# A nanobody against a Fusobacterium DUF4325 domain-containing protein

Target: MKIKVFEIIGGQFAVSAEKGKTLYDSIVKNISLGEIPIILDFEGIEMTISTFFNLAYGELFKDYTEEEVEKLVKFENAKEISLSQIKQVKINALKLYRRGVD

Starting nanobody: QVQLQESGGGVVGPGGSLRLACAFSGRLATIFRAAWFRQTPGEERDFVAAIIIQGGITSYGDFVEGRFTITRDNAKNTVNLQMNFLKPEDTADYYCAARNSPVGGGRYEYWGQGTQVTVSS

In silico complex, binder last:
């Protein structure tokens, strides 16, 4: 299932926790429908911040292991800065939630 | 309410194999995610394996190191754990767990009573 992030958050700026939560809710909806893997398409996104990814992506590690999240969610057309933010958000979430499924 | 019952535990020598089964009272299709956990007395529960029922996506605890496989059997209405190359440190009570929702704050709604696995001499 491909999700156009621009359409989900309603614009080019992924720069708030609220927009992160909106994307998270869309991800969870598709998981519940079995429409997996979920491909997040960042075409048209001009800016992202770690707070956005903490909510959109990092929160998944509460309920899923690293291995599951890597199978469930893929990224396309993300800028290098966004990929760096995603990587660091994952590292921090794994430390915070440690086991991810307990 | 969904009820879970584990079976297949027992005693086995190092390097041996066991196959655990978790039988569900309701249809497996109403469960979103099932998992196996293990616990030794006086220790915290460890995550062993999980499966997302509808997609068949699996995951494993780090200590599994490719030795265990979680599968579902829709015909028998079970979730199974094949355990190969068993080590003494795998000795524990093994519990299956399940939840109906893709999110649960890291928690499971339904738990079995457990089945003992002992790996010895």
């Amino acid at each position: 299932m491909k999700i156009k992030v621009f359409e989900i958050i309603g614009g080019q700026f992924a720069v708030s926790a609220e927009k992160g939560k909106t994307l998270y809710d869309s991800i969870v909806k598709n998981i519940s429908l079995g429409e997996i893997p979920i491909i997040l398409d960042f075409e048209g996104i001009e800016m992202t911040i770690s707070t956005f990814f903490n909510l959109a992506y990092g929160e998944l590690f509460k309920d899923y292991t690293e291995e599951e999240v890597e199978k469930l969610v893929k990224f396309e057309n993300a800028k290098e800065i966004s990929l760096s933010q995603i990587k660091q958000v994952k590292i921090n979430a794994l430390k915070l939630y440690r086991r991810g499924v307990d | 309410q969904v009820q879970l019952q584990e079976s297949g535990g027992g005693v086995v020598g190092p390097g041996g194999s066991l196959r655990l089964a978790c039988a569900f009272s309701g249809r497996l299709a109403t469960i979103f995610r099932a998992a196996w956990f293990r616990q030794t007395p006086g220790e915290e529960r460890d995550f062993v394996a999980a499966i997302i029922i509808q997609g068949g996506i699996t995951s494993y605890g780090d200590f599994v190191e490719g030795r265990f496989t979680i599968t579902r059997d829709n015909a028998k209405n079970t979730v199974n754990l094949q355990m190969n190359f068993l080590k003494p440190e795998d000795t524990a009570d093994y519990y299956c767990a399940a939840r109906n929702s893709p999110v649960g704050g890291g928690r499971y709604e339904y738990w079995g009573q457990g089945t003992q696995v002992t790996v010895s001499s």

## The site

The site on this DUF4325 protein is largely helical. It offers nonpolar side chains (V28, I31, L33, I36, Y64, L72) beside a strongly charged stretch (K62, D63, E67, E68, K71). All three nanobody CDRs reach it, with some help from the framework. Residues are numbered sequentially along each chain, without an antibody numbering scheme.

Every structure here, and every gain, loss or tie, is a computed estimate rather than a measurement. Each mutant is built on and compared with the reference, the best design up to that point.

## The CDR2 strand near target T65

S59→A/R99→N/R107→Y underperforms badly in silico. In the reference, S59 hydrogen-bonds to target T65 and lies against E67 and E68, R99 bonds to the backbone of target D63, and R107 only grazes target D102. The mutant has no reliable modelled pose. Lost polar contacts are a plausible cause, but the substitutions cannot be judged separately.

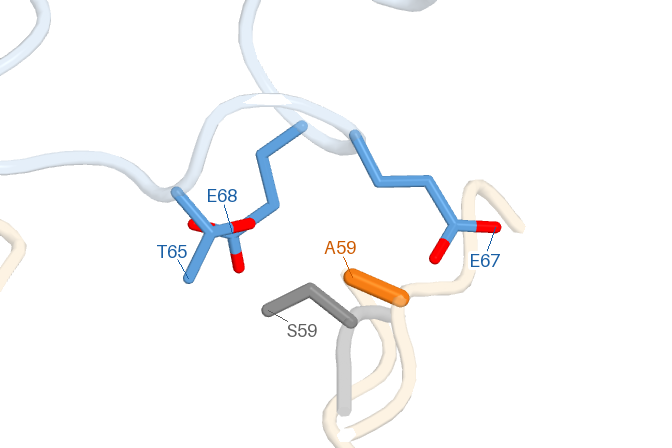
S59→A beside target T65, E67 and E68, with the old side chain in gray, the new one in orange and target residues in blue. These views use one predicted model apiece and draw its polar contacts as dashes; the description keeps to bonds found in a majority of the models.

With S59→F alone, predicted binding is far weaker, and again no dependable complex emerges. Phenylalanine cannot replace the serine's hydrogen bond to target T65, and its ring probably crowds the neighboring glutamates. The starting design remains the reference.

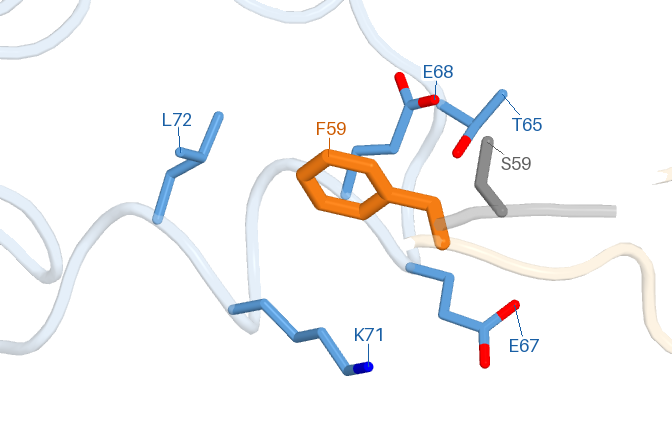
S59→F near target T65, E67, E68, K71 and L72.

## The CDR2 tip and the acidic patch

Q54→I improves the modelled interface and becomes the reference. Both side chains rest on target G34, so the contacts alone do not explain the gain. A compact nonpolar group may cover the exposed backbone at this glycine more cheaply than a flexible amide that favors water.

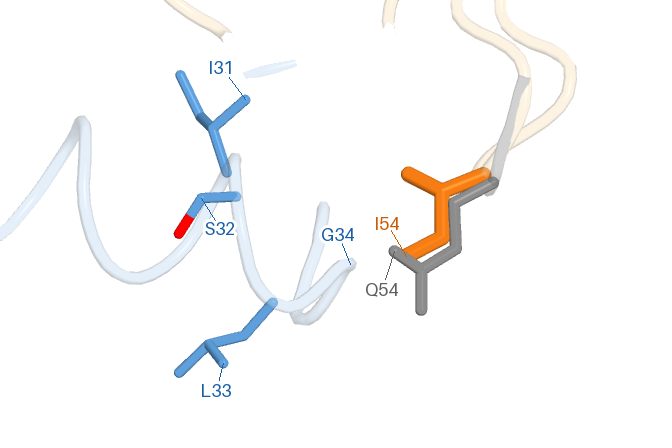
Q54→I beside target I31, S32, L33 and G34.

G105→I makes predicted binding much weaker. Binder residues 104 to 106 all hydrogen-bond to target D63 through their backbone, and the mutant cannot be placed with confidence. A branched, hydrophobic side chain may distort this turn or sit poorly by the carboxylate.

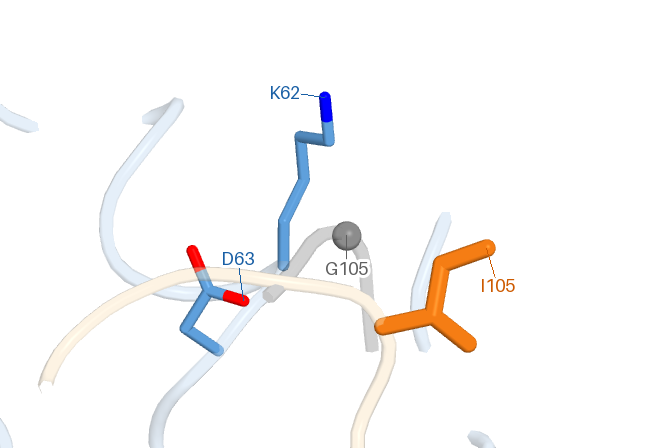
G105→I next to target K62 and D63.

R33→K outperforms the reference by a wide margin in silico and is carried forward. Lysine keeps the salt bridge to target E68 and adds a hydrogen bond to the D63 backbone, which arginine makes in the starting design but not in the current reference. Binder I54 also reaches target L33, while the F37 contact with target D102 and the S59 bond to target T65 drop out. The smaller charged group may fit better between E68 and D63.

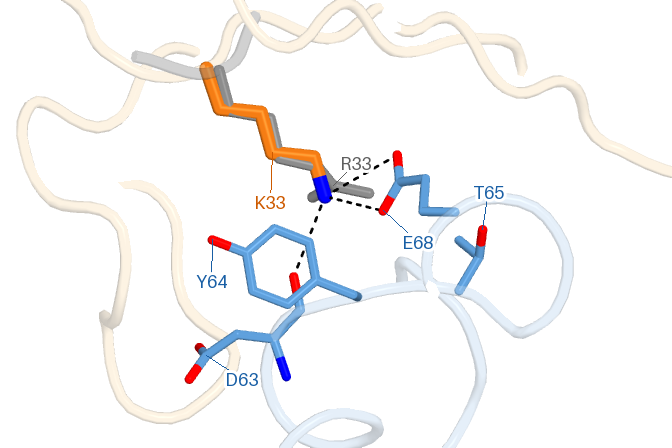
R33→K among target D63, Y64, T65 and E68.

## CDR2 packing and the CDR3 turn

The modelled interface deteriorates sharply with I52→L/G106→H. I52 sits against target Y64 and L72, whereas leucine only brushes them. H106 gives up the backbone bond to target D63, instead bonding to the K62 backbone and leaning on D63 and Y64. Binder K33 loses its D63 bond and I54 its L33 contact, so either substitution may be shifting the wider fit.

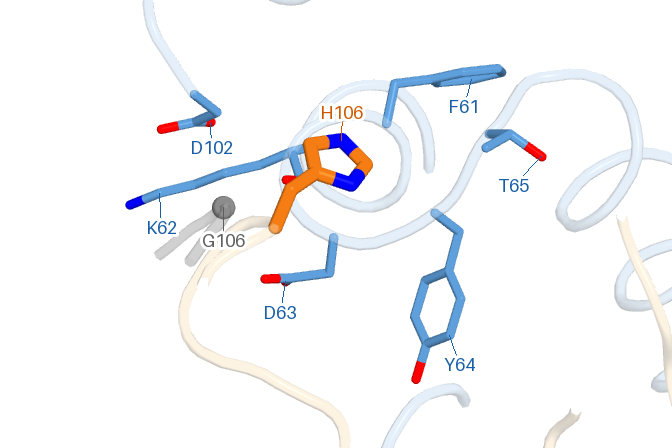
G106→H near target K62, D63, Y64 and T65.

I54→W underperforms in silico. Tryptophan still covers target L33 and G34 and adds hydrogen bonds to their backbone, and binder F37 regains target D102. These contacts do not account for the decline, though the large ring may carry a cost in fit.

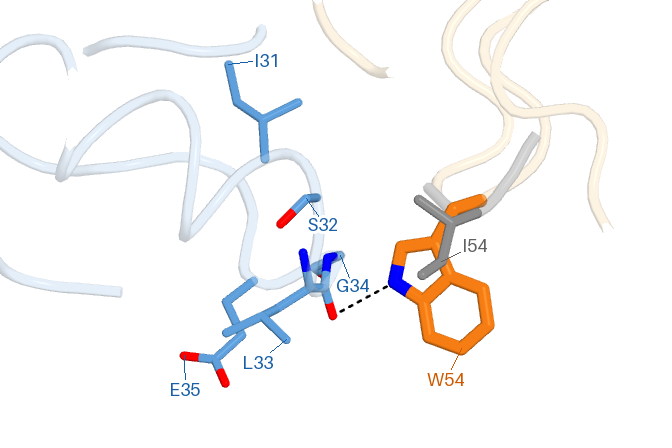
I54→W over target L33, G34 and their neighbors.

Predicted binding is weaker for V103→T/G105→A. T103 still touches target V28, and A105 keeps the backbone bond to D63. Binder R99 gains a salt bridge to D63 and G106 a backbone bond to K62, but I54 leaves target L33. A hydroxyl against nonpolar V28 could be unfavorable, as could the added methyl in the turn.

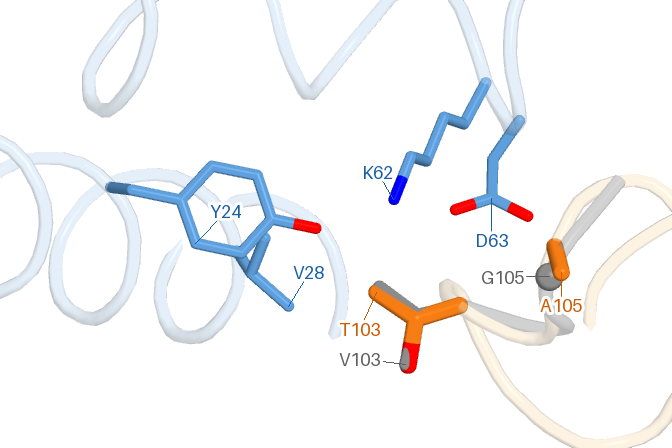
V103→T/G105→A with target Y24, V28, K62 and D63.

G55→S/I57→V/E109→D gives stronger predicted binding, and all three substitutions enter the reference. S55 settles against target I36, which glycine hardly reaches. V57 keeps target K71 but lets go of I36 and L72, and binder S59 recovers its bond to T65. Position 109 makes no lasting contact either way. Serine may be taking over the I36 surface from residue 57, although no substitution can be credited individually.

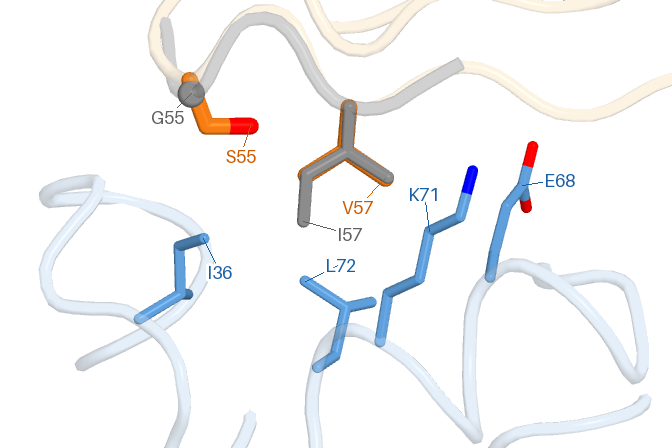
I57→V/G55→S beside target I36, E68, K71 and L72.

## Contacts around target V28, D63 and Y64

I52→N/G104→D/G105→S falls far below the reference in silico and yields no trustworthy pose. Asparagine replaces the nonpolar group lying on target Y64 and L72. D104 brings a negative charge to the turn that holds target D63, where repulsion is likely. The share of S105 is unknown.

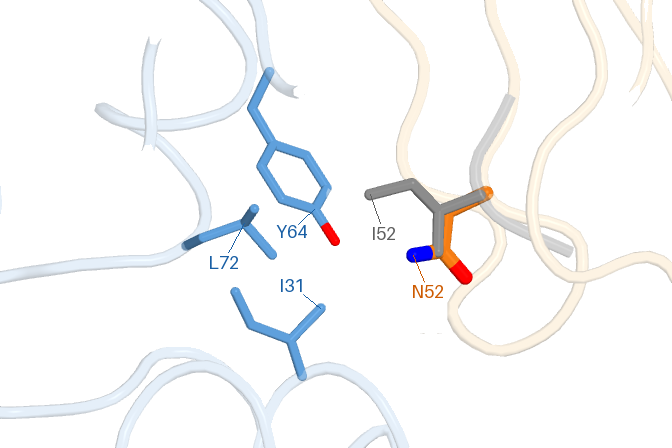
I52→N, overlaid on the reference pose, with target I31, Y64 and L72.

Predicted binding also drops steeply with V57→S/G104→W/R107→I, for which the binding mode is uncertain. The substitutions remove the valine contact with target K71, put a large ring in the D63-binding turn, and delete a positive charge at the edge of D63. Any of these could contribute.

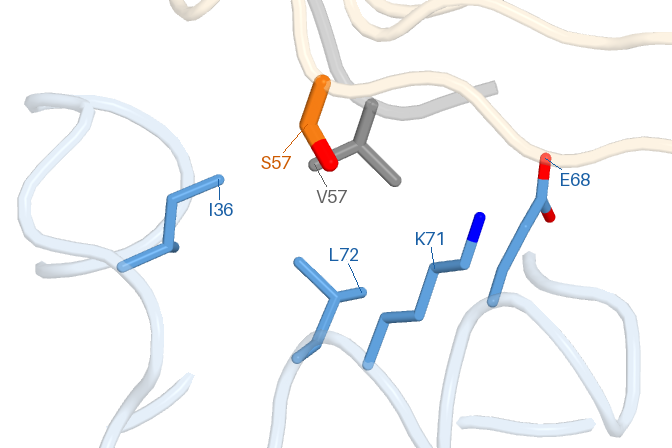
V57→S near target I36, E68, K71 and L72.

I52→D/P102→G/V103→E severely degrades the modelled interface, leaving no credible pose. In the reference, I52 covers target Y64 and L72, P102 covers V28 and S32 while bonding to Y64 through its backbone, and V103 touches V28. Carboxylates are costly to bury on such surfaces, and glycine probably loosens a loop that proline holds in shape.

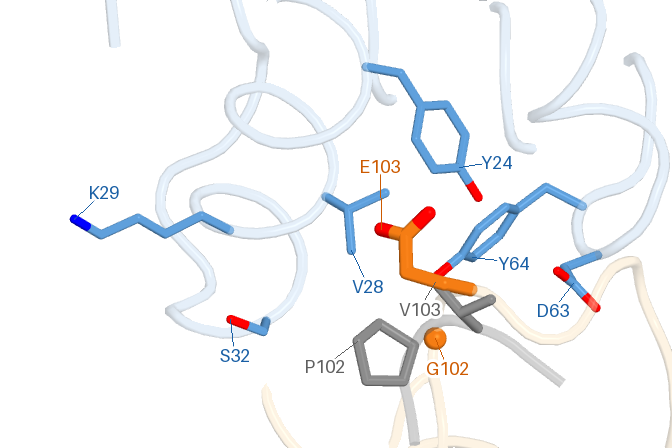
P102→G/V103→E, overlaid on the reference pose, near target Y24, V28, S32 and Y64.

## CDR1 against target I31 and Y64

For F32→W, predicted binding is far weaker. Phenylalanine rests on target I31 and Y64, while tryptophan contacts I31 and S32 and hydrogen-bonds to Y64. Binder R99 gains a salt bridge to D63, but the pairings of I54 with target L33, S59 with T65 and P102 with V28 all disappear. The larger ring seems to push other parts of the binder out of place.

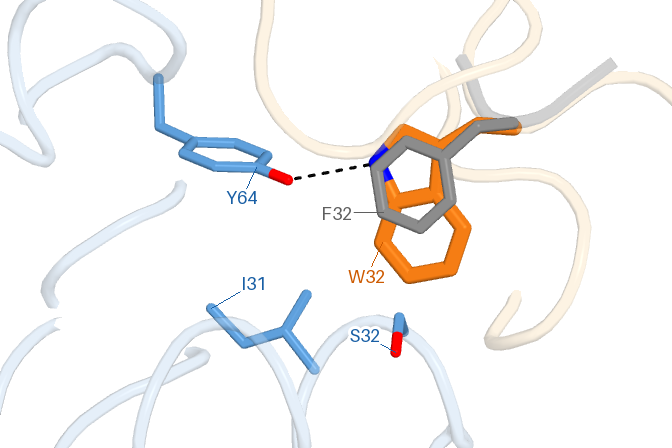
F32→W against target I31, S32 and Y64.

F32→H/G105→N outperforms the reference in silico and replaces it. Histidine stays on target I31 and hydrogen-bonds to Y64 without the losses seen with tryptophan. N105 preserves the backbone bond to D63, and binder V103 extends to target Y24. Asparagine readily adopts glycine-like backbone angles, which may explain why it is tolerated in this turn. Which substitution drives the gain is unresolved.

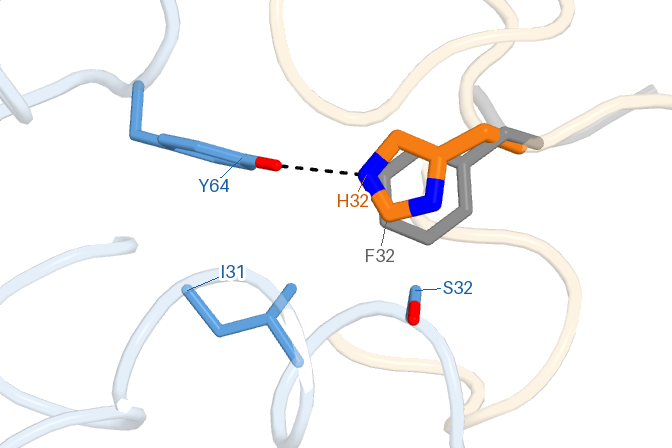
F32→H against target I31, S32 and Y64.

## The nonpolar contacts of CDR2 and CDR3

The modelled interface deteriorates greatly with I54→L/S55→N/P102→S. L54 still meets target L33 and G34, and N55 still meets I36. S102 retains the S32 contact and the Y64 backbone bond, but trades packing against V28 for a hydrogen bond to its backbone. Binder R99 again forms a salt bridge with D63. Losing proline's rigidity and nonpolar ring is a reasonable suspect, though it is not tested alone.

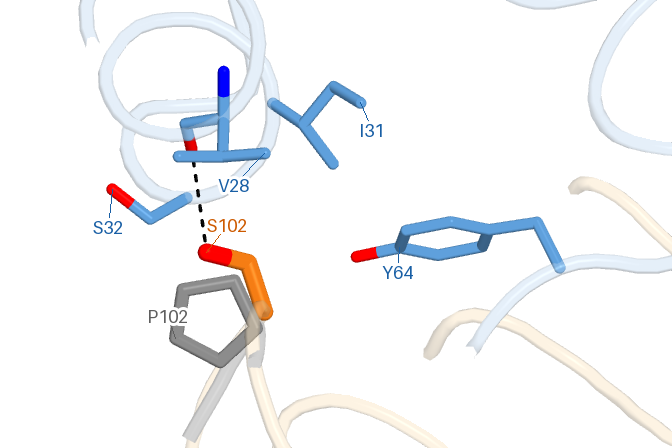
P102→S beside target V28, I31, S32 and Y64.

I54→V leaves predicted binding essentially unchanged, and the reference keeps isoleucine. Valine covers the same target L33 and G34, and binder W111 picks up target D102. Isoleucine's extra carbon appears dispensable here.

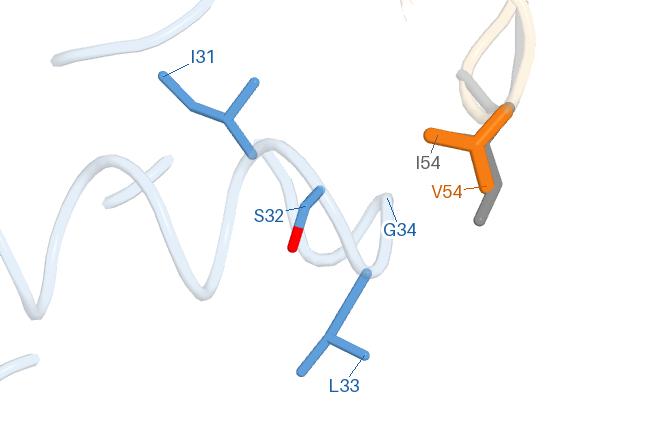
I54→V beside target I31, S32, L33 and G34.

I52→V/V57→I underperforms in silico. V52 keeps target Y64 but no longer reaches L72. Residue 57, which as valine now touches target E68 and K71, adds I36 and L72 as isoleucine. Covering L72 from position 57 apparently does not make up for shortening residue 52, although the two effects are not separated.

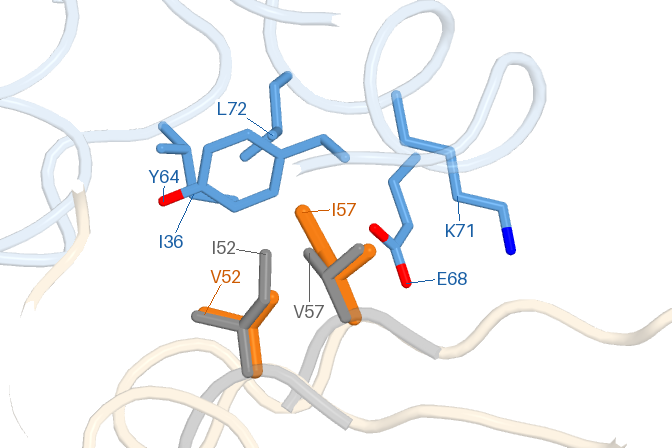
V57→I/I52→V among target I36, Y64, E68, K71 and L72.

## The resulting design

The best design overall carries F32→H/R33→K/Q54→I/G55→S/I57→V/G105→N/E109→D. Its interface is confidently modelled, and its predicted binding is far stronger than that of the starting nanobody.

Final nanobody: QVQLQESGGGVVGPGGSLRLACAFSGRLATIHKAAWFRQTPGEERDFVAAIIIISGVTSYGDFVEGRFTITRDNAKNTVNLQMNFLKPEDTADYYCAARNSPVGNGRYDYWGQGTQVTVSS

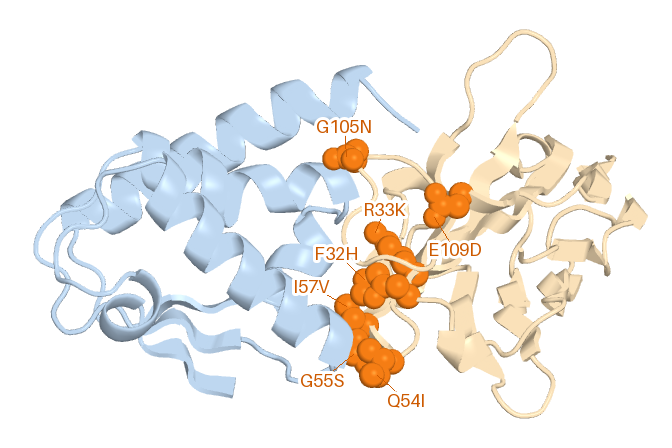
The final complex, with the target in pale blue, the binder in pale orange and side chains that differ from the start as orange spheres.

## What the target wants from a binder

At the charged stretch, the predictions favor binder K33 bridging to target E68 and the D63 backbone, with R99 also bonding to that backbone. The CDR3 turn holds D63 through its main chain, with glycine at 104 and 106 and glycine or asparagine at 105. Small, polar S59 fits beside target T65, flanked by backbone bonds from T58 to target K71 and from Y60 to E67.

On the nonpolar surfaces, they favor moderate size: isoleucine at 52 for target Y64 and L72, isoleucine or valine at 54 for L33 and G34, and P102 and V103 over V28. H32 against target I31 and Y64, S55 against I36 and V57 against K71 also suit the model, though each arrives alongside other substitutions.

The predictions disfavor tryptophan at 32 or 54, phenylalanine at 59 and isoleucine at 105. On the weaker evidence of combined substitutions, they also argue against replacing I52 or P102, making 103 polar, or putting bulk or negative charge at 104. An added hydrogen bond or salt bridge is no guarantee of better predicted binding, especially when existing packing is lost.